A nanobody against a bacterial thioredoxin-like fold protein

The surface covered by this nanobody consisted mainly of a short stretch of helix and the loop that followed it, on a bacterial thioredoxin-like fold domain-containing protein. A phenylalanine, an alanine and a leucine formed a hydrophobic patch there, bordered by an aspartate and glutamines.

Target sequence: MKIQILGMGCSKCHILFNNTQAALQELGLPAELEKVEDFDRIAQAGVLQTPALRVDGKVILSGQTATVERLKSLLADCQSASSPSGNAQAKH

Starting nanobody, 116 residues: QLQLVESGGGLVQAGGSLRLSCTASGSTALEGWFRQGPGKEREFVAVIIVSSGKAYYVDSVKGRFTISRDNAKNTLYLQMNSLKSEDTAVYYCAAVRSFDSTEAYWGKGTRVTVSS

Predicted complex (target, then binder):
């Protein structure tokens, strides 16, 4: 799993990065976590609003931060996204 | 505050061409085109960095679509060639005012219908 935090180092970008790192630790999830702070690379990803969370090439969040608990849920859903139903974890 | 006005949409036969325009009411750092097809999520099409003129495209349109700007008119263009039925969508112009902006501005959209 490759995770990118896209943004130019703003305060919301820092929050999203730290909370994503904490969420990965709490899940025990092995992932490559990268900061992308180059505007050309951000634009190439088709991201207008920063910060953005991108997982395996797909933008999951943009223009916002998220709590550690929300990020744990989002990242868990990304792990199960390849299931036949595509949303087996969305049931409540 | 920033207003974006699109034009140029319409009905066109497969294999045809259209040119979309978008005029911005103020300065921008990044401008782009997004589209939303029937029953689909809005997707990235193309973007241009205003200061450098560098452009990036989604793979499905590379070689067929060209994004460009007329800086004197503050107008963004999307030249769409070799149109396919899967290009049918509402096309939105979008922009941000600065490199560190969390706010994006969107036009109301212009409809493109490609008939086979």
């Amino acid at each position: 799993m490759k995770i990118q935090i896209l943004g130019m180092g703003c305060s919301k970008c820092h929050i999203l990065f730290n909370n994503t790192q904490a969420a990965l630790q709490e899940l025990g999830l092995p992932a490559e976590l990268e900061k992308v702070e180059d505007f050309d690379r951000i634009a190439q990803a088709g991201v207008l609003q920063t910060p953005a969370l991108r997982v395996d090439g797909k933008v999951i969040l943009s223009g916002q931060t998220a709590t550690v608990e929300r990020l744990k849920s989002l990242l868990a859903d990304c792990q199960s996204a390849s299931s036949p139903s595509g949303n087996a974890q969305a049931k409540h | 505050q920033l207003q974006l006005v699109e034009s140029g949409g319409g009905l066109v036969q497969a294999g045809g061409s259209l040119r979309l325009s978008c005029t911005a009411s103020g300065s921008t750092a990044l401008e782009g085109w997004f589209r939303q097809g029937p029953g689909k999520e809005r997707e990235f099409v193309a973007v241009i960095i205003v200061s450098s003129g560098k452009a990036y495209y989604v793979d499905s349109v590379k070689g067929r679509f060209t994004i460009s700007r007329d800086n004197a008119k503050n107008t963004l263009y999307l030249q769409m060639n070799s149109l396919k039925s899967e290009d049918t969508a509402v096309y939105y112009c979008a922009a941000v005012r600065s490199f560190d902006s969390t706010e994006a501005y969107w036009g109301k959209g212009t409809r493109v219908t490609v008939s086979s």

All the structures and binding outcomes described here came from computation, and none was measured. Residues are numbered sequentially along each chain, without an antibody numbering scheme.

In the starting model, binder Leu30 spanned target Phe39, Ala43 and Leu48. Binder Phe34, Val96, Ala104 and Trp106 also gathered around target Leu48, while binder Val47, Ile49, Tyr56 and Phe99 lay along the helix. Binder Lys54 formed a salt bridge with target Asp40. This nanobody was the first lead. Each design was made from the current lead and compared with it, and edits were carried forward only when the prediction improved.

The first design made the edit Ala104Gly, removing a binder methyl group from beside target Leu48 and Gln49. Predicted binding was about the same, and the alanine stayed. The glycine only grazed Gln49 and binder Trp106 lost Leu48, while binder Phe99 reached target Met8. The methyl group seemed dispensable here, or its loss was offset.

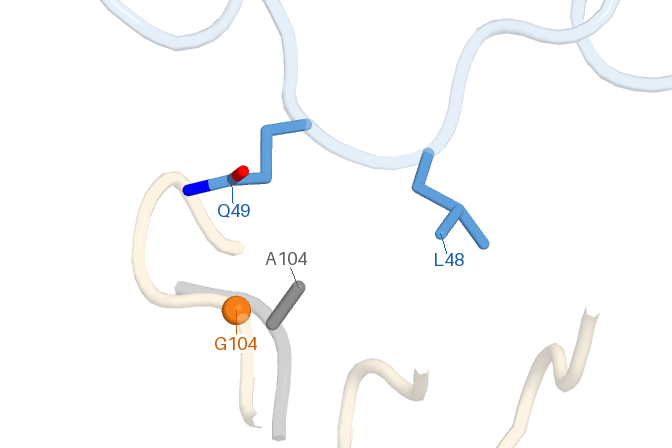
Ala104Gly beside target Leu48 and Gln49, with the old side chain in gray, the new residue in orange and target residues in blue. Throughout, dashed lines are the polar contacts of just the one model drawn; the text goes by what most predictions agree on, which may be fewer bonds.

The second design combined Leu30Phe, Val47Trp and Ala104Asn. Binder Leu30 had covered the hydrophobic patch, binder Val47 had touched target Ala43, and Ala104 had met target Leu48 and Gln49. The modelled interface deteriorated sharply, and the nanobody could not be placed reliably. Larger aromatic rings may have crowded the helix, but no single edit could be blamed.

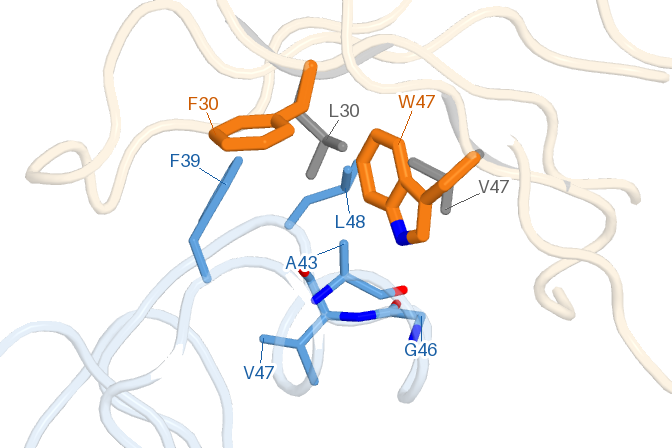
Leu30Phe and Val47Trp laid onto the earlier design's pose, with target Phe39, Ala43, Gly46, Val47 and Leu48.

Next came Ile49Trp with Thr102Ser. Binder Ile49 had rested against target Phe39, Asp40 and Ala43, and the backbone of Thr102 had hydrogen-bonded to target Gln49. This design was predicted to bind worse. Its placement was uncertain, so a poor fit of the bulky indole against the helix was only a guess.

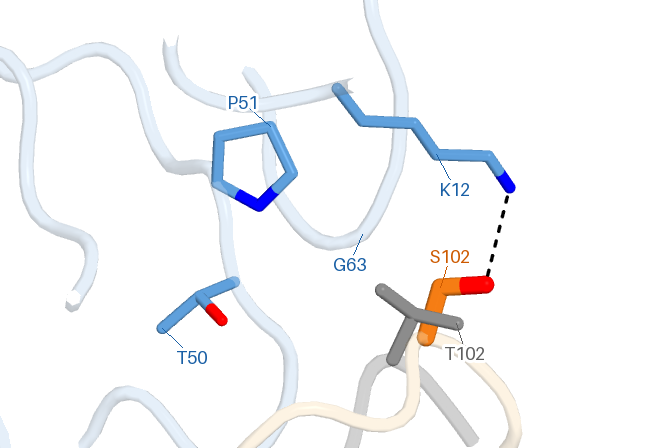
Thr102Ser with target Lys12, Thr50, Pro51 and Gly63.

Tyr56Asn and Ala104Thr replaced a binder ring lying on target Ala43 and Gln44 and the alanine beside target Leu48 and Gln49. The predicted effect was strongly negative, with no dependable arrangement of the complex. Loss of the broad aromatic surface was a plausible cause, although the branched threonine could also have contributed.

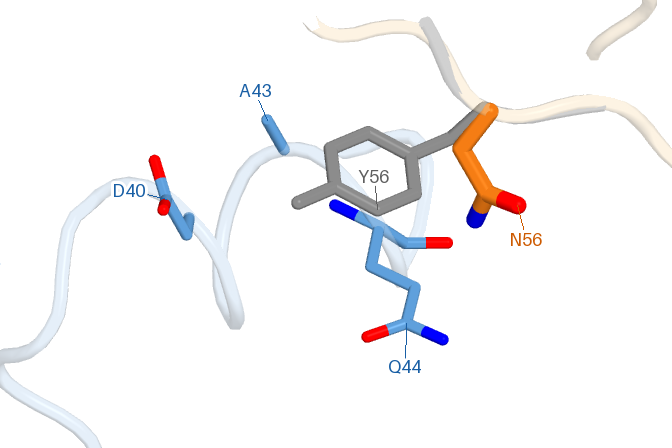
Tyr56Asn laid onto the earlier design's pose, with target Asp40, Ala43 and Gln44.

The fifth design carried Leu30Tyr, Phe99Met and Thr102Ser. The leucine had sat on the hydrophobic patch, the phenylalanine against target Phe39, and the threonine backbone at target Gln49. Predicted binding was essentially unchanged, so the starting nanobody remained the current lead. Tyr30 kept the leucine's contacts, reached target Val47 and hydrogen-bonded to its backbone, while Met99 and Ser102 preserved their predecessors' contacts. In this combination, an added hydrogen bond brought no net gain.

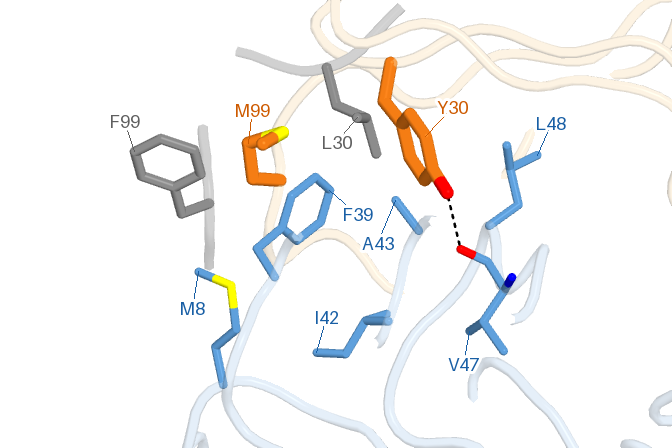
Leu30Tyr and Phe99Met with target Met8, Phe39, Ile42, Ala43, Val47 and Leu48.

The sixth design paired the same Phe99Met and Thr102Ser edits with Val96Thr, at a binder valine that had touched target Leu48. It was predicted to bind better and became the current lead. The edited positions kept their partners, and binder Asp100 gained contact with target Met8. Threonine has nearly the shape of valine, with a hydroxyl in place of a methyl, which probably let it stay against Leu48. The contacts did not show which edit mattered.

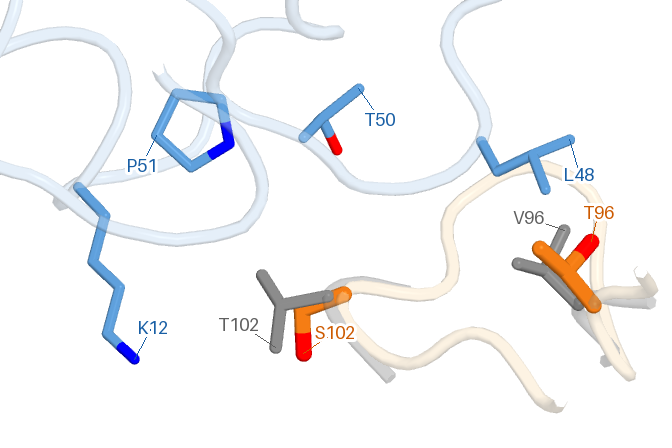
Thr102Ser and Val96Thr with target Lys12, Leu48, Thr50 and Pro51.

Leu30Tyr was then made alone, on a lead whose leucine touched target Phe39 and Leu48. The modelled interface improved, and the tyrosine was carried forward. Its ring covered target Phe39, Ala43, Val47 and Leu48, and its hydroxyl bonded to the backbone of that valine. Elsewhere, binder Tyr56 gained packing and a hydrogen bond with target Asp40, binder Phe44 reached target Ala45, and binder Ile49 lost Ala43. Tyrosine probably suited the site by covering nonpolar surface while satisfying a polar backbone group. This lead differed from the fifth design only by Val96Thr, implying that the threonine helped, at least alongside Tyr30.

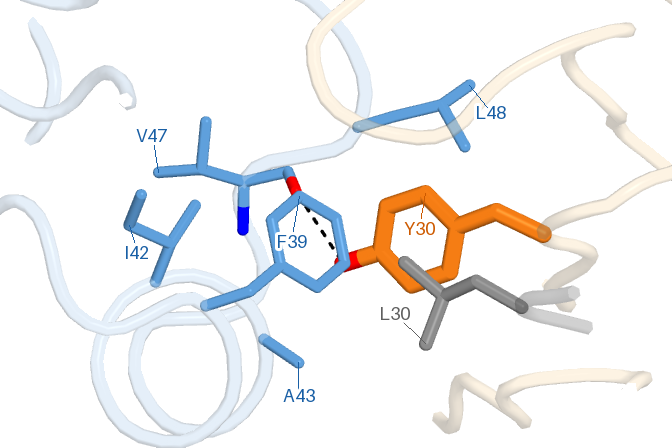
Leu30Tyr with target Phe39, Ile42, Ala43, Val47 and Leu48.

Ser102Leu changed a binder serine that hydrogen-bonded to target Lys12, touched target Gly63 and held target Gln49 through its backbone. The edit was predicted to weaken binding greatly. The leucine lay against target Met8, Phe39, Leu48, Gln49 and Thr50, with a main-chain hydrogen bond to Thr50. Binder Asp100 lost its hold on Met8, and binder Tyr56 lost its packing against target Asp40. Burying the leucine seemed to rearrange the interface at a cost that the new contacts did not repay.

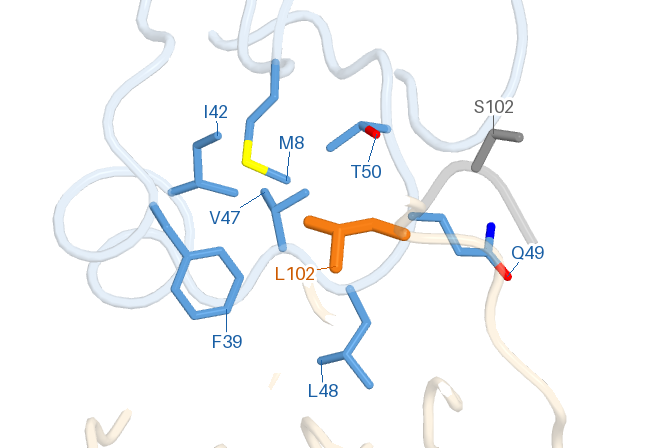
Ser102Leu, with the old binder laid onto the new pose, among target Met8, Phe39, Leu48, Gln49 and Thr50.

The ninth design combined Asp100Gly with Ser102Ala, at that same serine. Binder Asp100 had touched target Met8 and hydrogen-bonded to its backbone and to target Thr50. The predicted effect was positive, and this became the current lead. Gly100 bonded to Thr50 through its own backbone, although binder Ser101 gave up one of its backbone bonds to that residue. Ala102 kept the serine's contacts with target Gln49 and Gly63 but not Lys12. Smaller residues may have let the binder loop settle more comfortably, with fewer polar groups to strip of water, but the two edits were not separated.

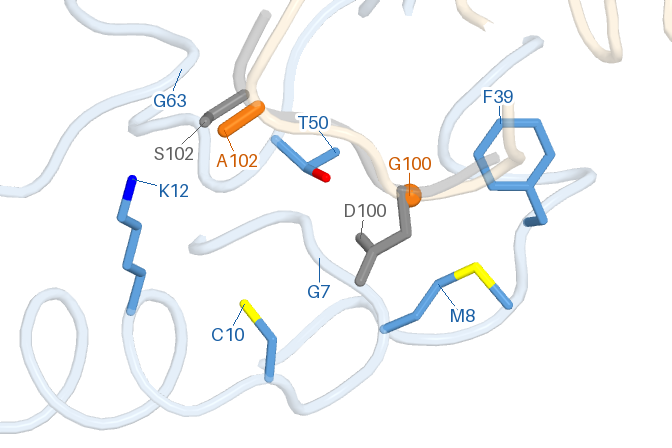
Ser102Ala and Asp100Gly with target Met8, Lys12, Phe39, Thr50 and Gly63.

Ile49Val and Gly100Leu followed, shortening a binder side chain on target Phe39 and replacing the glycine bonded to target Thr50. The pair was predicted to diminish binding. Val49 still touched Phe39, while Leu100 traded the backbone bond for contact with target Met8, Phe39 and Ile42. Binder Tyr57 gained a backbone bond to target Gln44, but binder Tyr30 and Trp106 lost their packing against target Val47 and Leu48, respectively. New contacts at the edge may have come at the expense of the centre.

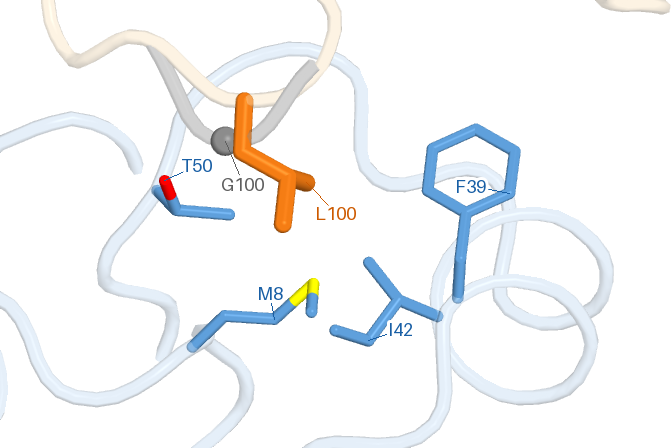
Gly100Leu with target Met8, Phe39, Ile42 and Thr50.

Tyr30Leu restored the starting residue where the binder's tyrosine covered the hydrophobic patch and bonded to the backbone of target Val47. This design was predicted to bind far worse. The leucine reached only target Phe39 and Leu48, and binder Ile49 regained target Ala43. As a single edit, it pointed to the tyrosine's reach, its hydrogen bond or both as important to the current lead.

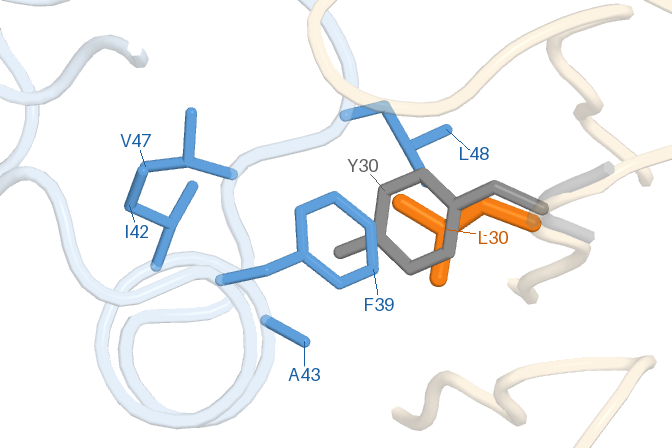
Tyr30Leu with target Phe39, Ile42, Ala43, Val47 and Leu48.

Tyr30Ala cut the same ring back to a methyl group. The modelled interface deteriorated markedly. Ala30 touched only target Phe39, and binder Ile49 picked up target Asp40 and Ala43. The salt bridge from binder Glu41 to target Lys58 disappeared, as did the bond from binder Tyr56 to Asp40 and the contact of binder Ala104 with target Leu48. These scattered losses suggested that the tyrosine helped seat the whole nanobody.

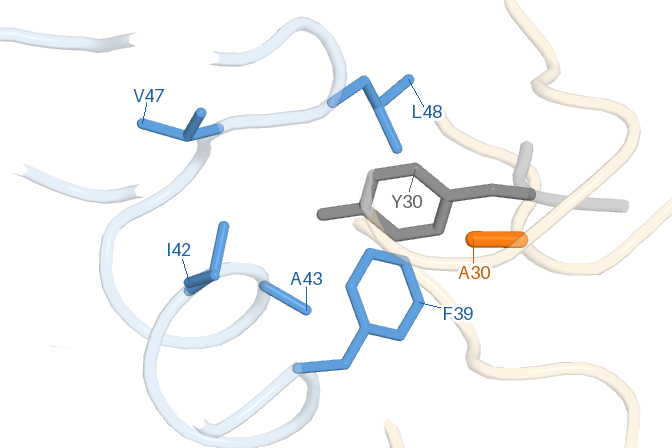
Tyr30Ala with target Phe39, Ile42, Ala43, Val47 and Leu48.

The thirteenth design brought together Tyr30Thr, Thr96Leu and Glu103Arg. Besides the tyrosine on the patch, these replaced a binder threonine against target Leu48 and a glutamate that only brushed target Gln49. Binding was predicted to weaken severely, and the model gave no trustworthy contacts. Losing the tyrosine could have sufficed, so little could be learned about the other edits.

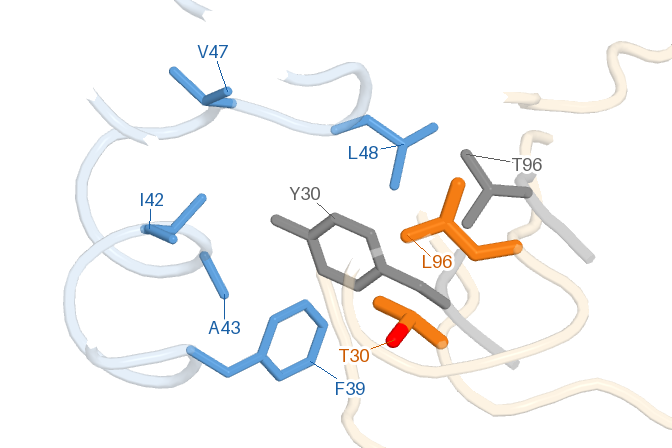
Tyr30Thr and Thr96Leu with target Phe39, Ile42, Ala43, Val47 and Leu48.

Ser101Gln lengthened a binder residue whose main chain hydrogen-bonded to that of target Thr50. The predicted effect was negative. The glutamine kept the same bond, and the contacts offered no explanation for the decline.

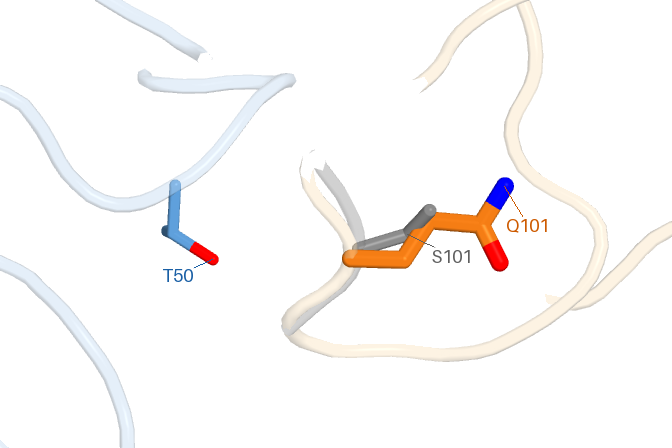
Ser101Gln beside target Thr50.

Thr96Gln and Ala104Pro altered binder residues that both touched target Leu48, with the alanine also meeting target Gln49. The design was predicted to bind much worse. Gln96 hydrogen-bonded to the Leu48 backbone in place of the earlier packing, and Pro104 kept the alanine's partners. However, binder Tyr56 lost target Asp40, and binder Ser101 lost its main-chain bond to target Thr50. Either the longer glutamine or the rigid proline might have shifted the loop and its surroundings.

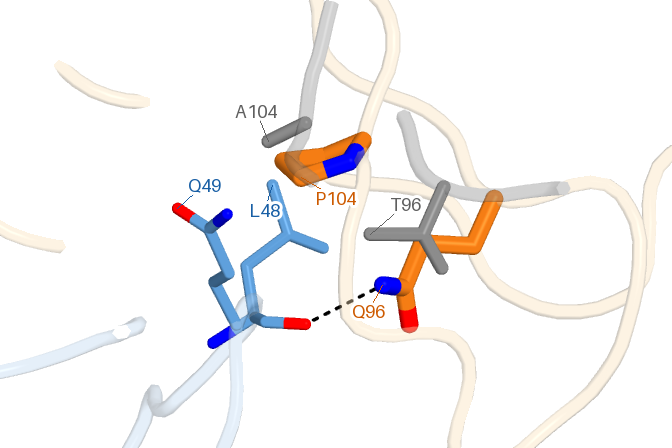
Ala104Pro and Thr96Gln with target Leu48 and Gln49.

Ile49Lys put a positive charge where the binder's isoleucine touched target Phe39. It was predicted to diminish binding substantially, leaving the nanobody's position uncertain. Although target Asp40 lay nearby as a possible partner, this site probably needed a nonpolar side chain against the aromatic ring.

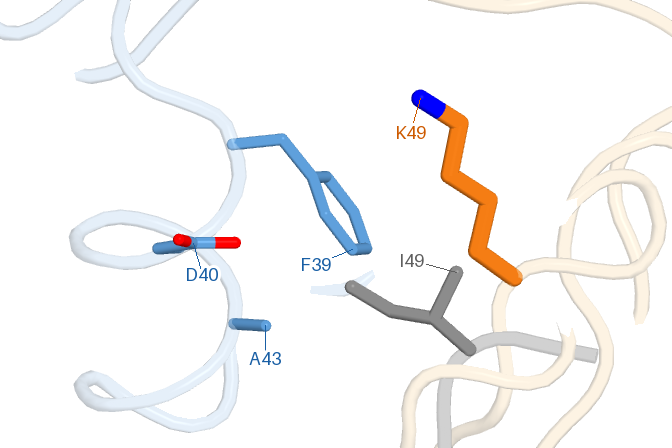
Ile49Lys with target Phe39, Asp40 and Ala43.

Another design combined Tyr30Gln, Tyr56Asn and Ala102Val. Binder Tyr30 had covered the patch, Tyr56 had lain across target Asp40, Ala43 and Gln44, and Ala102 had met target Gln49 and Gly63. The predicted effect was strongly negative, and no reliable binding geometry emerged. Removing both rings was a likely cause, though the valine's part remained unknown.

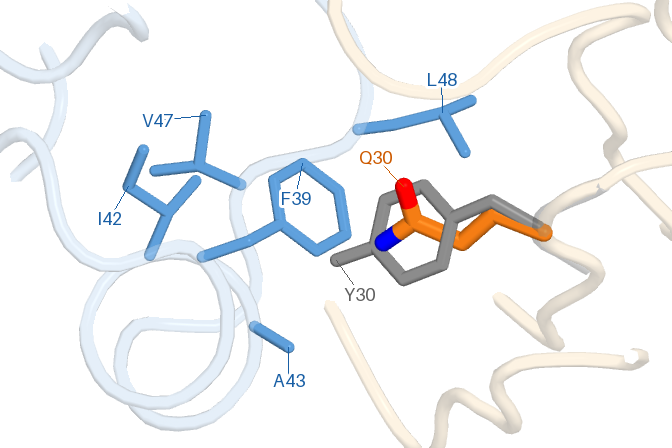
Tyr30Gln laid onto the earlier design's pose, with target Phe39, Ile42, Ala43, Val47 and Leu48.

Tyr56Met changed only the binder tyrosine that lay along the helix and hydrogen-bonded to target Asp40. The modelled interface deteriorated greatly. Methionine still touched target Ala43 and Gln44 but lost Asp40, against which binder Lys54 now packed. Hydrophobic contact alone apparently could not replace a rigid ring with a hydroxyl able to reach the carboxylate.

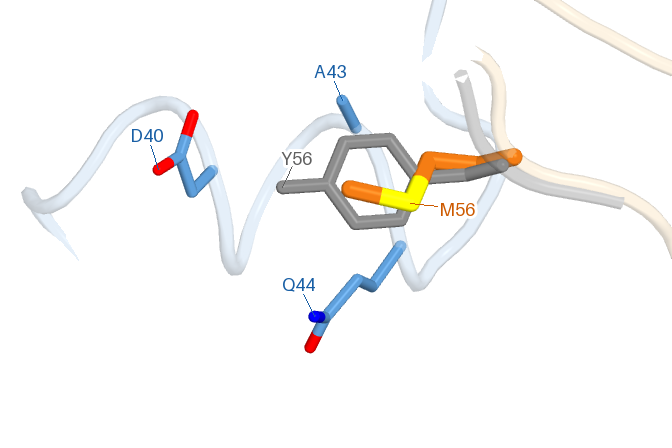
Tyr56Met with target Asp40, Ala43 and Gln44.

Ala102Met extended the binder alanine that touched target Gly63 and bonded through its backbone to target Gln49. Predicted binding hardly changed, and the current lead stood. Methionine kept the backbone bond and lay against target Lys12 and Pro51, while binder Glu41 lost its salt bridge to target Lys58. Size alone therefore seemed not to explain the earlier leucine result. Keeping the Gln49 bond may have mattered more, although the two edits were made on different leads.

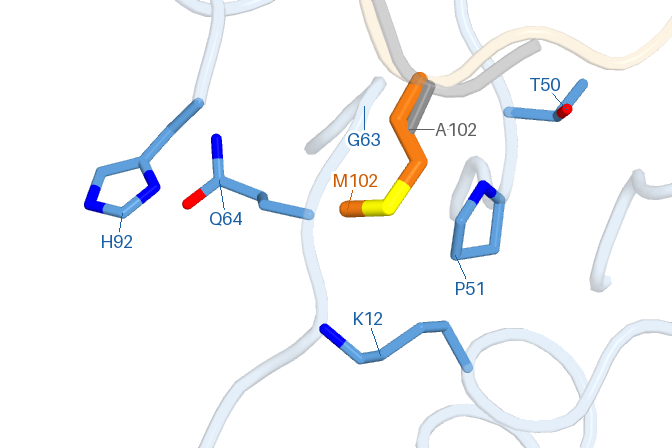
Ala102Met with target Lys12, Thr50, Pro51 and Gly63.

The best design overall was the ninth, which was predicted to bind far better than the starting nanobody and had a confidently modelled interface. Relative to the start, it carried Leu30Tyr, Val96Thr, Phe99Met, Asp100Gly and Thr102Ala.

Final sequence: QLQLVESGGGLVQAGGSLRLSCTASGSTAYEGWFRQGPGKEREFVAVIIVSSGKAYYVDSVKGRFTISRDNAKNTLYLQMNSLKSEDTAVYYCAATRSMGSAEAYWGKGTRVTVSS

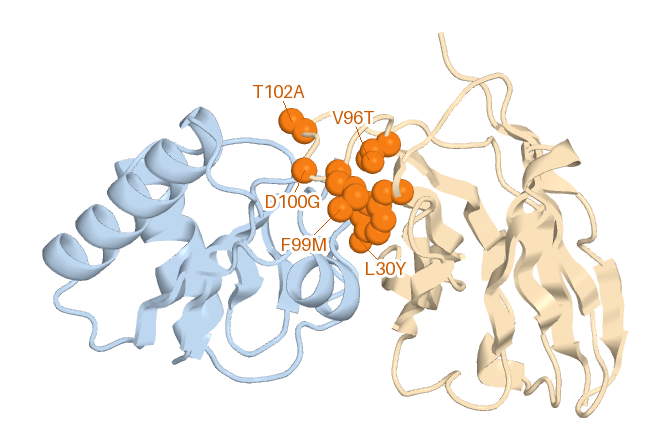
The whole final complex, with the target in pale blue, the binder in pale orange and side chains that differ from the start as orange spheres.

The predictions favored a binder anchored by tyrosines at positions 30 and 56, each combining broad packing with a hydrogen bond. Tyr30 covered target Phe39, Ala43 and Leu48 and bonded to the backbone of target Val47, while Tyr56 lay along the helix and bonded to target Asp40. Around them, the favored design had nonpolar Ile49 and Met99 against target Phe39, and compact Thr96 and Ala104 joining Phe34 and Trp106 around target Leu48. Binder Lys54 and Glu41 supplied salt bridges to target Asp40 and Lys58, though neither was edited to test its worth.

At binder positions 100 to 102, the predictions favored glycine, serine and alanine, holding target Gln49 and Thr50 through backbone hydrogen bonds, with methionine also tolerated at 102. They disfavored the replacements tried for either tyrosine, as well as lysine at 49, glutamine at 101 and leucine at 102. More generally, they argued against adding contacts where doing so disturbed those backbone bonds or the packing around the two tyrosines.